# Fitting a minibinder to a SUF system Fe-S cluster assembly protein

How does a binder grip a surface where hydrophobic patches lie among acidic side chains? Covering the patches releases water, but burying a carboxylate without a partner is costly. That is the problem at this site on a SUF system Fe-S cluster assembly protein from the Bacteroidota/Chlorobiota group.

Target sequence: MKTDSELQEIGEKIIGRICQIYDPEIPVNIYELGLIYDIQVSDECDVKIKMTLTSPNCPVAETLPIDVEEKVKEIEEVRNVNVDITFDPPWDKNMMSEEAKLELGML

Starting binder, with 86 residues and three helices: SNKFHNIQKRLFRRLALRRRLKRIIKILRRLLKKPSKKNSRLFLRLYKYFKKYLKELKDADAEEDKEFIRDVEEQLEEVFEEFLAQ

Structure prediction before any mutation:
Amino acid sequence: MKTDSELQEIGEKIIGRICQIYDPEIPVNIYELGLIYDIQVSDECDVKIKMTLTSPNCPVAETLPIDVEEKVKEIEEVRNVNVDITFDPPWDKNMMSEEAKLELGML
Amino acid sequence: SNKFHNIQKRLFRRLALRRRLKRIIKILRRLLKKPSKKNSRLFLRLYKYFKKYLKELKDADAEEDKEFIRDVEEQLEEVFEEFLAQ
Repeated sequence: MKTDSELQEIGEKIIGRICQIYDPEIPVNIYELGLIYDIQVSDECDVKIKMTLTSPNCPVAETLPIDVEEKVKEIEEVRNVNVDITFDPPWDKNMMSEEAKLELGML
Repeated sequence: SNKFHNIQKRLFRRLALRRRLKRIIKILRRLLKKPSKKNSRLFLRLYKYFKKYLKELKDADAEEDKEFIRDVEEQLEEVFEEFLAQ
């Protein structure tokens, strides 16, 4: 079993890699945009990510989950990565962090 | 199991809060470099969100966060004193 400290270190690395991925239309990384709904890490360091897109007809629907998978796989400790796309709940602009909204001039 | 999933949800919420707190401090420092009425209002708005996120992180009561909390509180105090001096 991983300690709380070990899980925290792995979790920070996962989030850090996701923060490197930007939406092609909105100049905010996908983590600050609110696209990541859930992250689970097994004892074997298999990572499951549940995420959404800004719309169901997003032209990058096929590439964005692959980008997430590839970035998270760069982490040495990480074994397998599974990325599931969901639209339940649908993404809404209010899922962005307040600081991201400020940077975009929406406030 | 549901218990394990809930533990990880709380972990990743804590990690999200830590990243937000650090990001807000960076933005607060940026706002201080260019004083204006607008930037003062934005400073105070983000200051309130910082306090809200900090309370949530403190309520989680994780040993791993104690040093982080102390560090960001010191940084917030520094930027707020600078804001008041402007």

Every structure and outcome here is computed, not measured, and reflects how a prediction model judges the interface. Each trial mutates the template, meaning the best design so far, and is compared with it. Residues belong to the binder unless marked as the target's.

## Trial 1: F12→D/R19→I

Q: On helix 1, F12 covers target G11, I15, I39 and V41, while R19 lies against target I15, C19 and Y31. What happens with aspartate and isoleucine?

A: The pair is computed to be strongly unfavorable, leaving no reliable pose. Burying a charge in a hydrophobic patch is a likely cause, though R19→I may contribute.

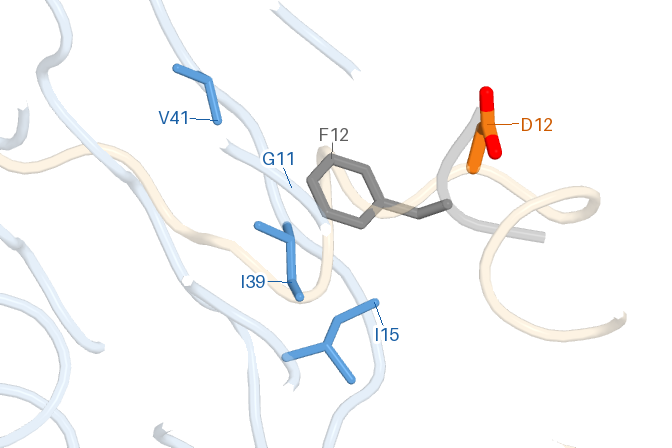
F12→D is overlaid on the earlier pose, with the old side chain gray, the new one orange, and target G11, I15, I39 and V41 blue. Only one of the repeated predictions is pictured each time, with dashes for its possible hydrogen bonds; the text follows the consensus of the predictions, so the two can differ.

## Trial 2: L46→W/Y49→L

Q: On helix 2, L46 touches target L102 and Y49 touches target E98. What if the first grows and the second shrinks?

A: The modelled interface improves greatly, and this becomes the template. W46 spans target E99, L102 and E103, while L49 meets target E98 and E99. The broad indole probably covers both the leucine and the glutamates' carbon stems, though either mutation could be helping.

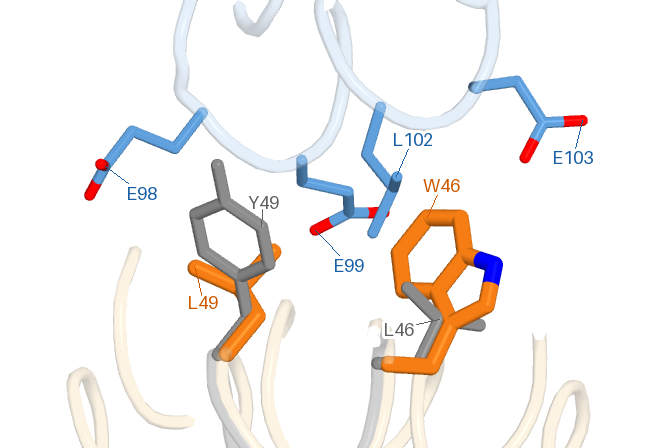
L46→W/Y49→L appears beside target E98, E99, L102 and E103.

## Trial 3: I25→L/W46→N

Q: I25 on helix 1 has no steady target contact, whereas W46 reaches target E99, L102 and E103. How do leucine and asparagine fare?

A: The modelled interface deteriorates sharply. The pose changes and neither new residue holds a contact, suggesting that small, polar asparagine cannot replace the ring's packing.

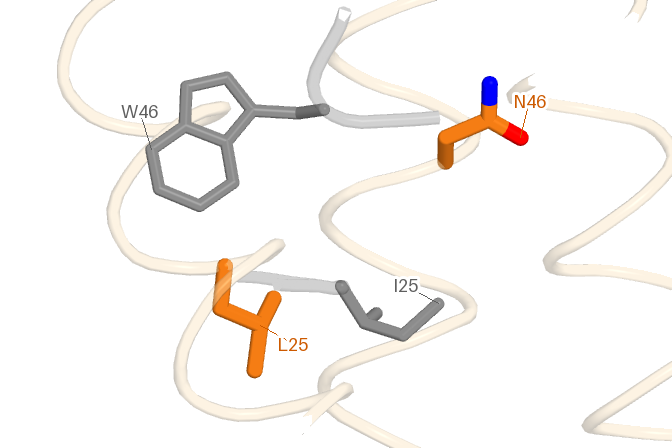
I25→L/W46→N is shown with no target residue near enough to draw.

## Trial 4: Q8→V/A16→L

Q: On helix 1, Q8 touches target L7 and hydrogen-bonds to the target V41 backbone, while A16 meets target Y31. What do greasier side chains do?

A: The computed result is about the same. V8 rests on target Q40 and L16 stays on target Y31. The backbone hydrogen bond goes, as does R18's salt bridge to target E12, so neither seems essential.

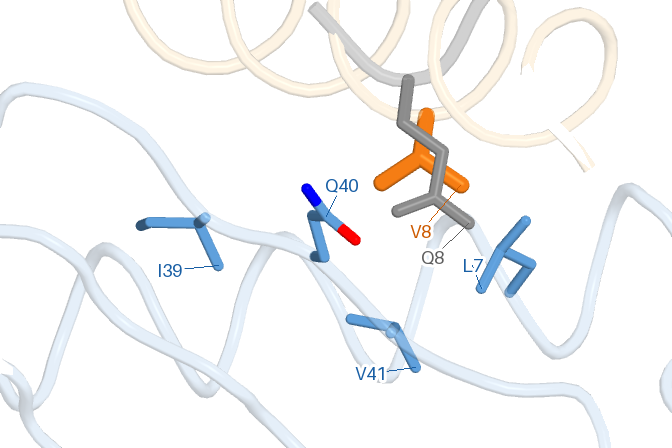
Q8→V is drawn with target L7, I39, Q40 and V41.

## Trial 5: R14→P/R23→K

Q: R14 hydrogen-bonds to target Q8, and R23 pairs with target E99 and E103. How does helix 1 take proline and lysine?

A: They are computed to be highly unfavorable. K23 keeps both salt bridges, but P14 loses contact and the pose shifts. Proline, lacking a backbone NH, probably distorts the helix.

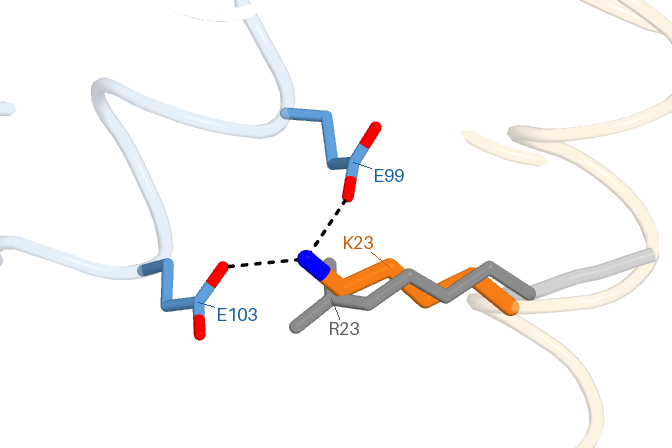
R23→K is shown with target E99 and E103.

## Trial 6: L11→I/L15→I/R45→Q

Q: On helix 1, L11 touches target L7 and Q8, and L15 touches target Q8, G11, E12 and I15. On helix 2, R45 meets target L102 and hydrogen-bonds to the target L107 backbone. Do branching and charge matter here?

A: The modelled interface improves, and all three mutations are carried forward. I11 adds target D4, binder I15 keeps the same partners, and Q45 retains only target L102. A snugger helix 1 is plausible, but no mutation is tested alone.

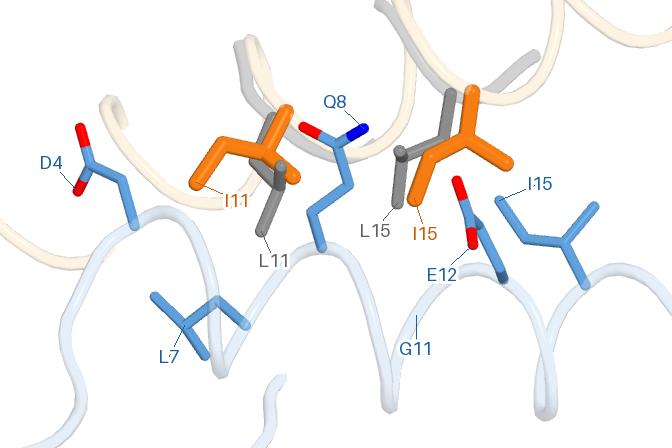
L11→I/L15→I appears with target D4, L7, Q8, G11, E12 and I15.

## Trial 7: R13→F/K22→I/A85→S

Q: R13 and K22 on helix 1 and A85 on helix 3 have no lasting target contacts. Does replacing them register?

A: The modelled interface is essentially unchanged, probably because the replacements also stay clear of the target.

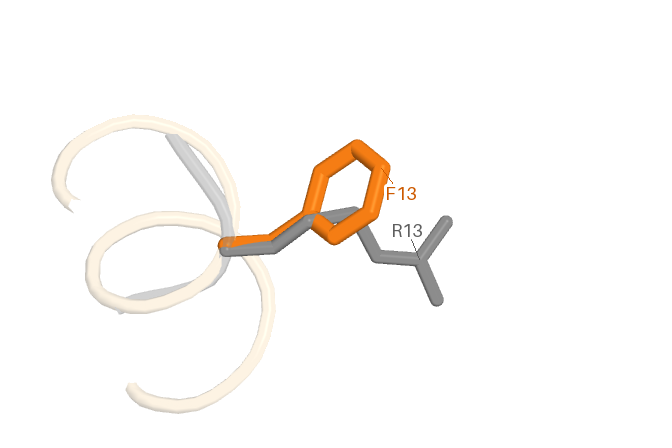
R13→F is shown with no target residue in drawing range.

## Trial 8: A16→M/R23→K

Q: A16 touches target Y31, and R23 bridges target E99 and E103. What do methionine and lysine bring?

A: The pair is computed to be neutral. M16 adds target I15 and C19, and K23 preserves both bridges. Extra contact evidently need not mean a better prediction.

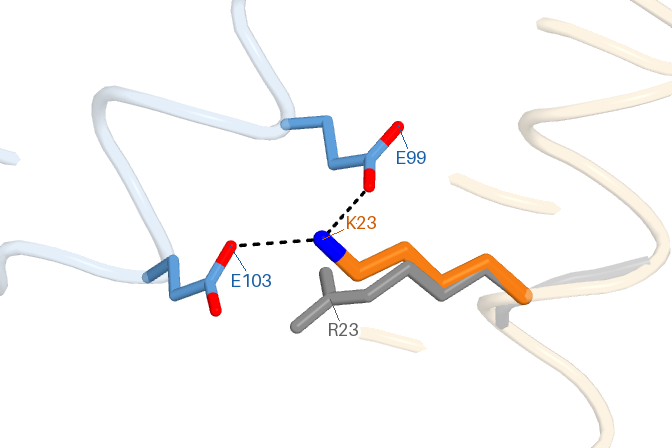
R23→K sits beside target E99 and E103.

## Trial 9: Q45→K/W46→N

Q: Both old residues touch target L102, and W46 also covers target E99 and E103. How does a lysine and asparagine pairing compare?

A: The modelled interface deteriorates greatly. K45 stays on target L102, but N46 only grazes target E99 and L102. Added positive charge apparently cannot repay the lost packing.

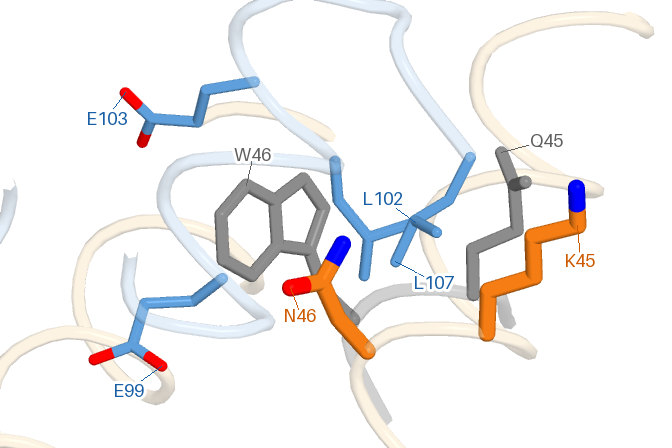
Q45→K/W46→N is drawn with target E99, L102, E103 and L107.

## Trial 10: Q8→R/R18→E/E64→D

Q: Q8 contacts target L7 and V41, R18 pairs with target E12, and E64 on helix 3 sits near target D4. What follows from rearranging these charges?

A: The set is computed to be very unfavorable. R8 bridges to target D4 and D64 has no steady contact, while E18 faces the like-charged target E12. That repulsion may be responsible, along with position 8 leaving its former partners.

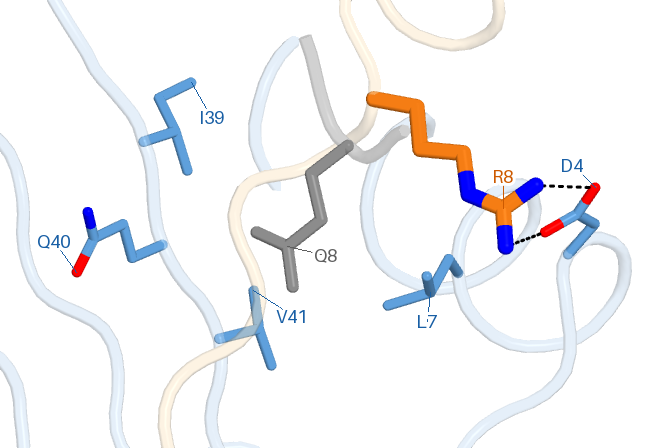
Q8→R appears with target D4, L7, I39, Q40 and V41.

## Trial 11: F12→W/Q45→L/W46→L

Q: F12 covers target G11, I15 and I39, Q45 meets target L102, and W46 spans target E99, L102 and E103. How does a different hydrophobic arrangement do?

A: The modelled interface deteriorates. W12 hydrogen-bonds to the target I39 backbone but leaves target I15, and L46 falls short of target E103. Either loss of packing could be the reason.

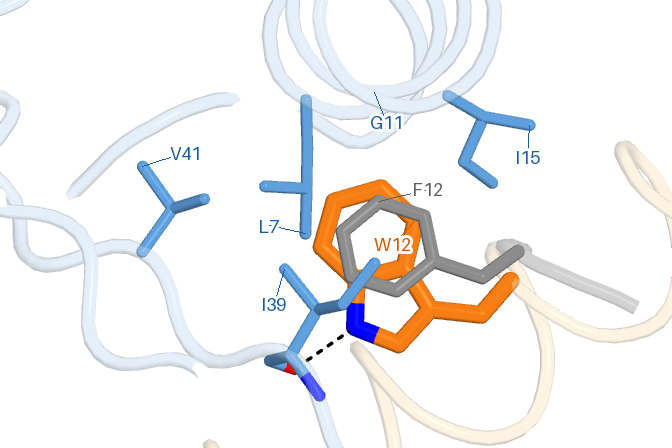
F12→W is shown among target L7, G11, I15, I39 and V41.

## Trial 12: R19→M/W46→N

Q: R19 rests on target C19, and W46 on target E99, L102 and E103. What about methionine and asparagine?

A: This is computed to be severely unfavorable, and the binder cannot be placed with confidence. That fits the earlier asparagine variants, leaving methionine's share unclear.

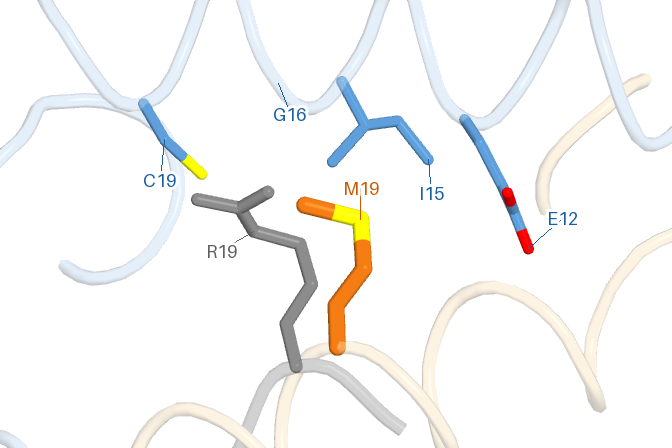
R19→M is drawn with target E12, I15, G16 and C19.

## Trial 13: R13→H/I27→K

Q: Neither R13 nor I27 on helix 1 steadily touches the target in the template. Do histidine and lysine change anything?

A: The modelled interface improves greatly, giving a new template. K27 forms a salt bridge with target E103, and R23 switches from that glutamate to target E32. Since H13 makes no steady contact, wider charge pairing is the likelier explanation.

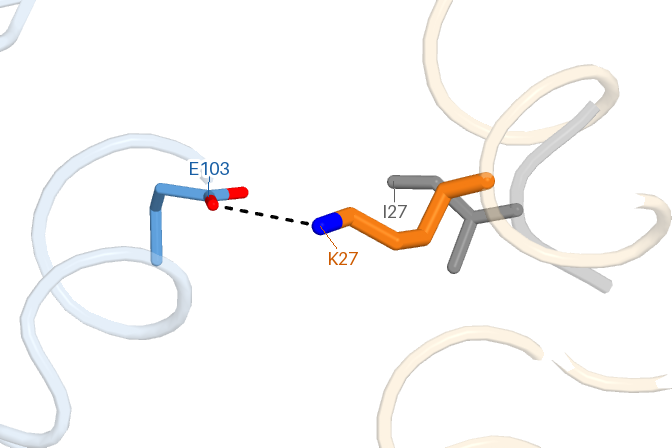
I27→K appears beside target E103.

## Trial 14: R19→V/R20→K/L49→F

Q: R19 touches target C19, R20 pairs with target E32 and touches target E99, and L49 lies against target E98, E99 and L102. What does reshaping all three do?

A: The modelled interface deteriorates steeply. No dependable pose emerges, so contacts cannot explain why, though R19 has been replaced every time this has happened.

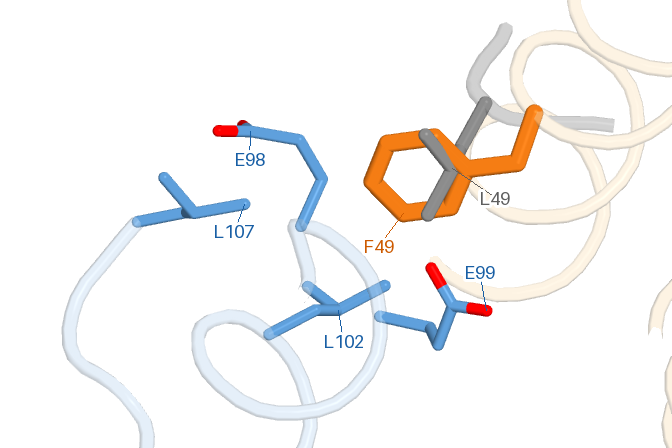
L49→F is shown with target E98, E99, L102 and L107.

## Trial 15: I7→K/Q8→I

Q: On helix 1, I7 brushes target D4, while Q8 meets target L7 and the target V41 backbone. What if polar and hydrophobic trade places?

A: The computed outcome hardly moves. K7 bridges to target D4 and I8 nestles against target L7 and V41, perhaps offsetting the lost hydrogen bond.

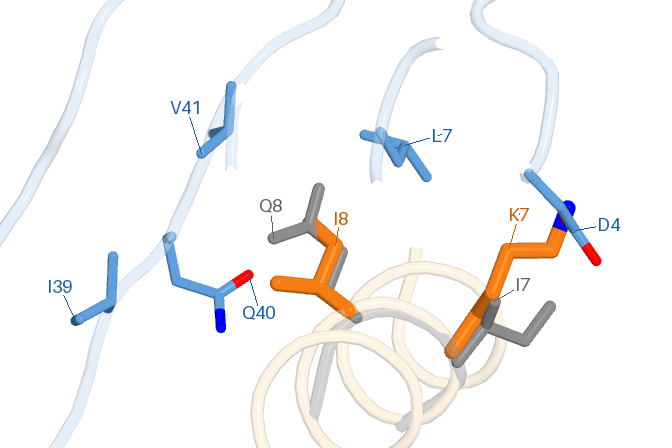
I7→K/Q8→I is drawn with target D4, L7, I39, Q40 and V41.

## Trial 16: H5→S/Q45→K

Q: Early in helix 1, H5 hydrogen-bonds to target D38 and touches target Q40, while Q45 on helix 2 meets target L102. How do serine and lysine compare?

A: The modelled interface holds level. S5 only skims target Q40, and K45 hydrogen-bonds to the target L107 backbone. These effects may cancel, or both may be small.

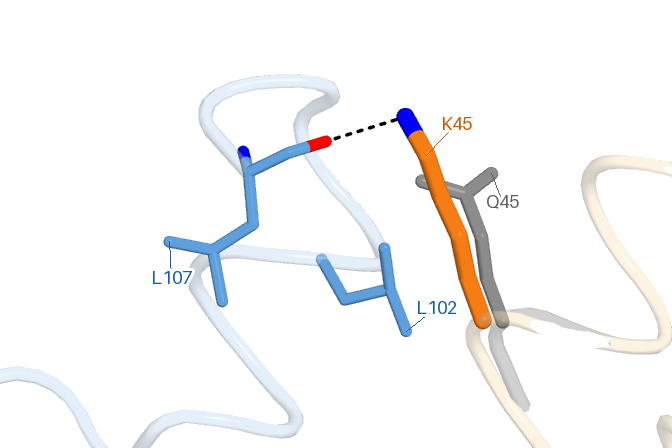
Q45→K appears with target L102 and L107.

## Trial 17: R14→Y/W46→N/Y53→K

Q: R14 hydrogen-bonds to target Q8, W46 covers target E99, L102 and E103, and Y53 on helix 2 hydrogen-bonds to the backbone of target E98 and E99. What comes of replacing them together?

A: The combination is computed to be strongly unfavorable. K53 gains a salt bridge to target E98, but Y14 loses contact and N46 scarcely reaches target L102. Lost tryptophan packing is again a suspect, alongside the missing hydrogen bonds.

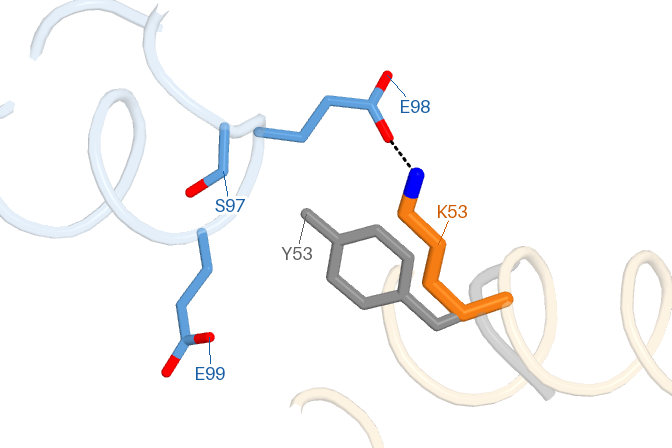
Y53→K is shown beside target S97, E98 and E99.

## Trial 18: F4→M/Q45→K/K48→N

Q: F4 on helix 1 touches target L7, Q45 touches target L102, and K48 on helix 2 has no steady partner. Do these mutations shift the balance?

A: They are computed to be roughly neutral. M4 moves to target M1, K45 reaches the target L107 backbone, and N48 stays free, suggesting tolerant positions.

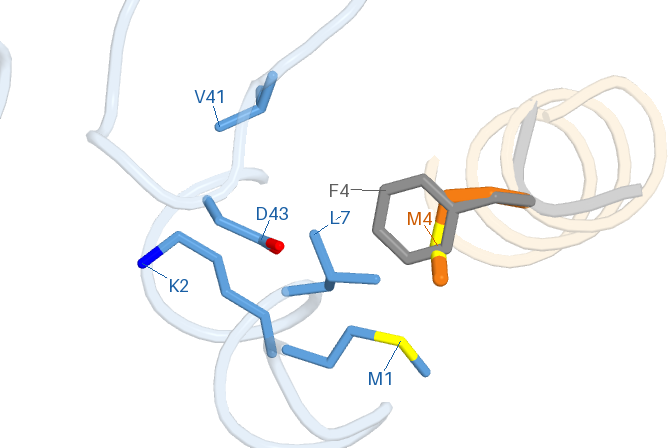
F4→M is drawn with target M1, K2, L7, V41 and D43.

## The design carrying L11→I/R13→H/L15→I/I27→K/R45→Q/L46→W/Y49→L

The best design is the template from trial 13, which also carries the mutations of trials 2 and 6. Its interface is confidently predicted and is computed to be far more favorable than the starting one.

Final sequence: SNKFHNIQKRIFHRIALRRRLKRIIKKLRRLLKKPSKKNSRLFLQWYKLFKKYLKELKDADAEEDKEFIRDVEEQLEEVFEEFLAQ

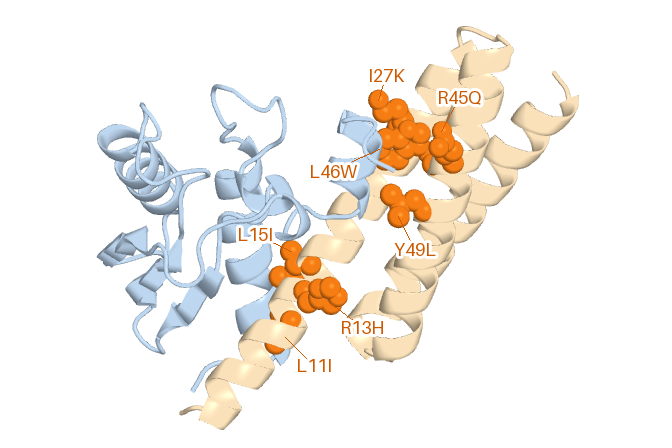
The final complex shows the target in pale blue and the binder in pale orange, with side chains that differ from the start as orange spheres.

## What this target wants

The predictions favor two packed regions supported by positive charge. On helix 1, they favor phenylalanine at 12 against target G11, I15 and I39, flanked by isoleucines at 11 and 15. On helix 2, they favor tryptophan at 46 and leucine at 49, together covering target E98, E99, L102 and E103.

Basic residues at 20, 23 and 27 suit target E32, E99 and E103. R19, the hydrogen-bonding R14 and Y53, and R18 opposite target E12 also look worth keeping, although each is changed only alongside other mutations. Positions 4, 5, 7, 13, 16 and 45 appear more forgiving, and 8 accepts branched hydrophobic side chains.

The predictions argue most consistently against asparagine at 46 and replacing R19. They also caution against a charge at 12, proline within helix 1, and an acid facing target E12.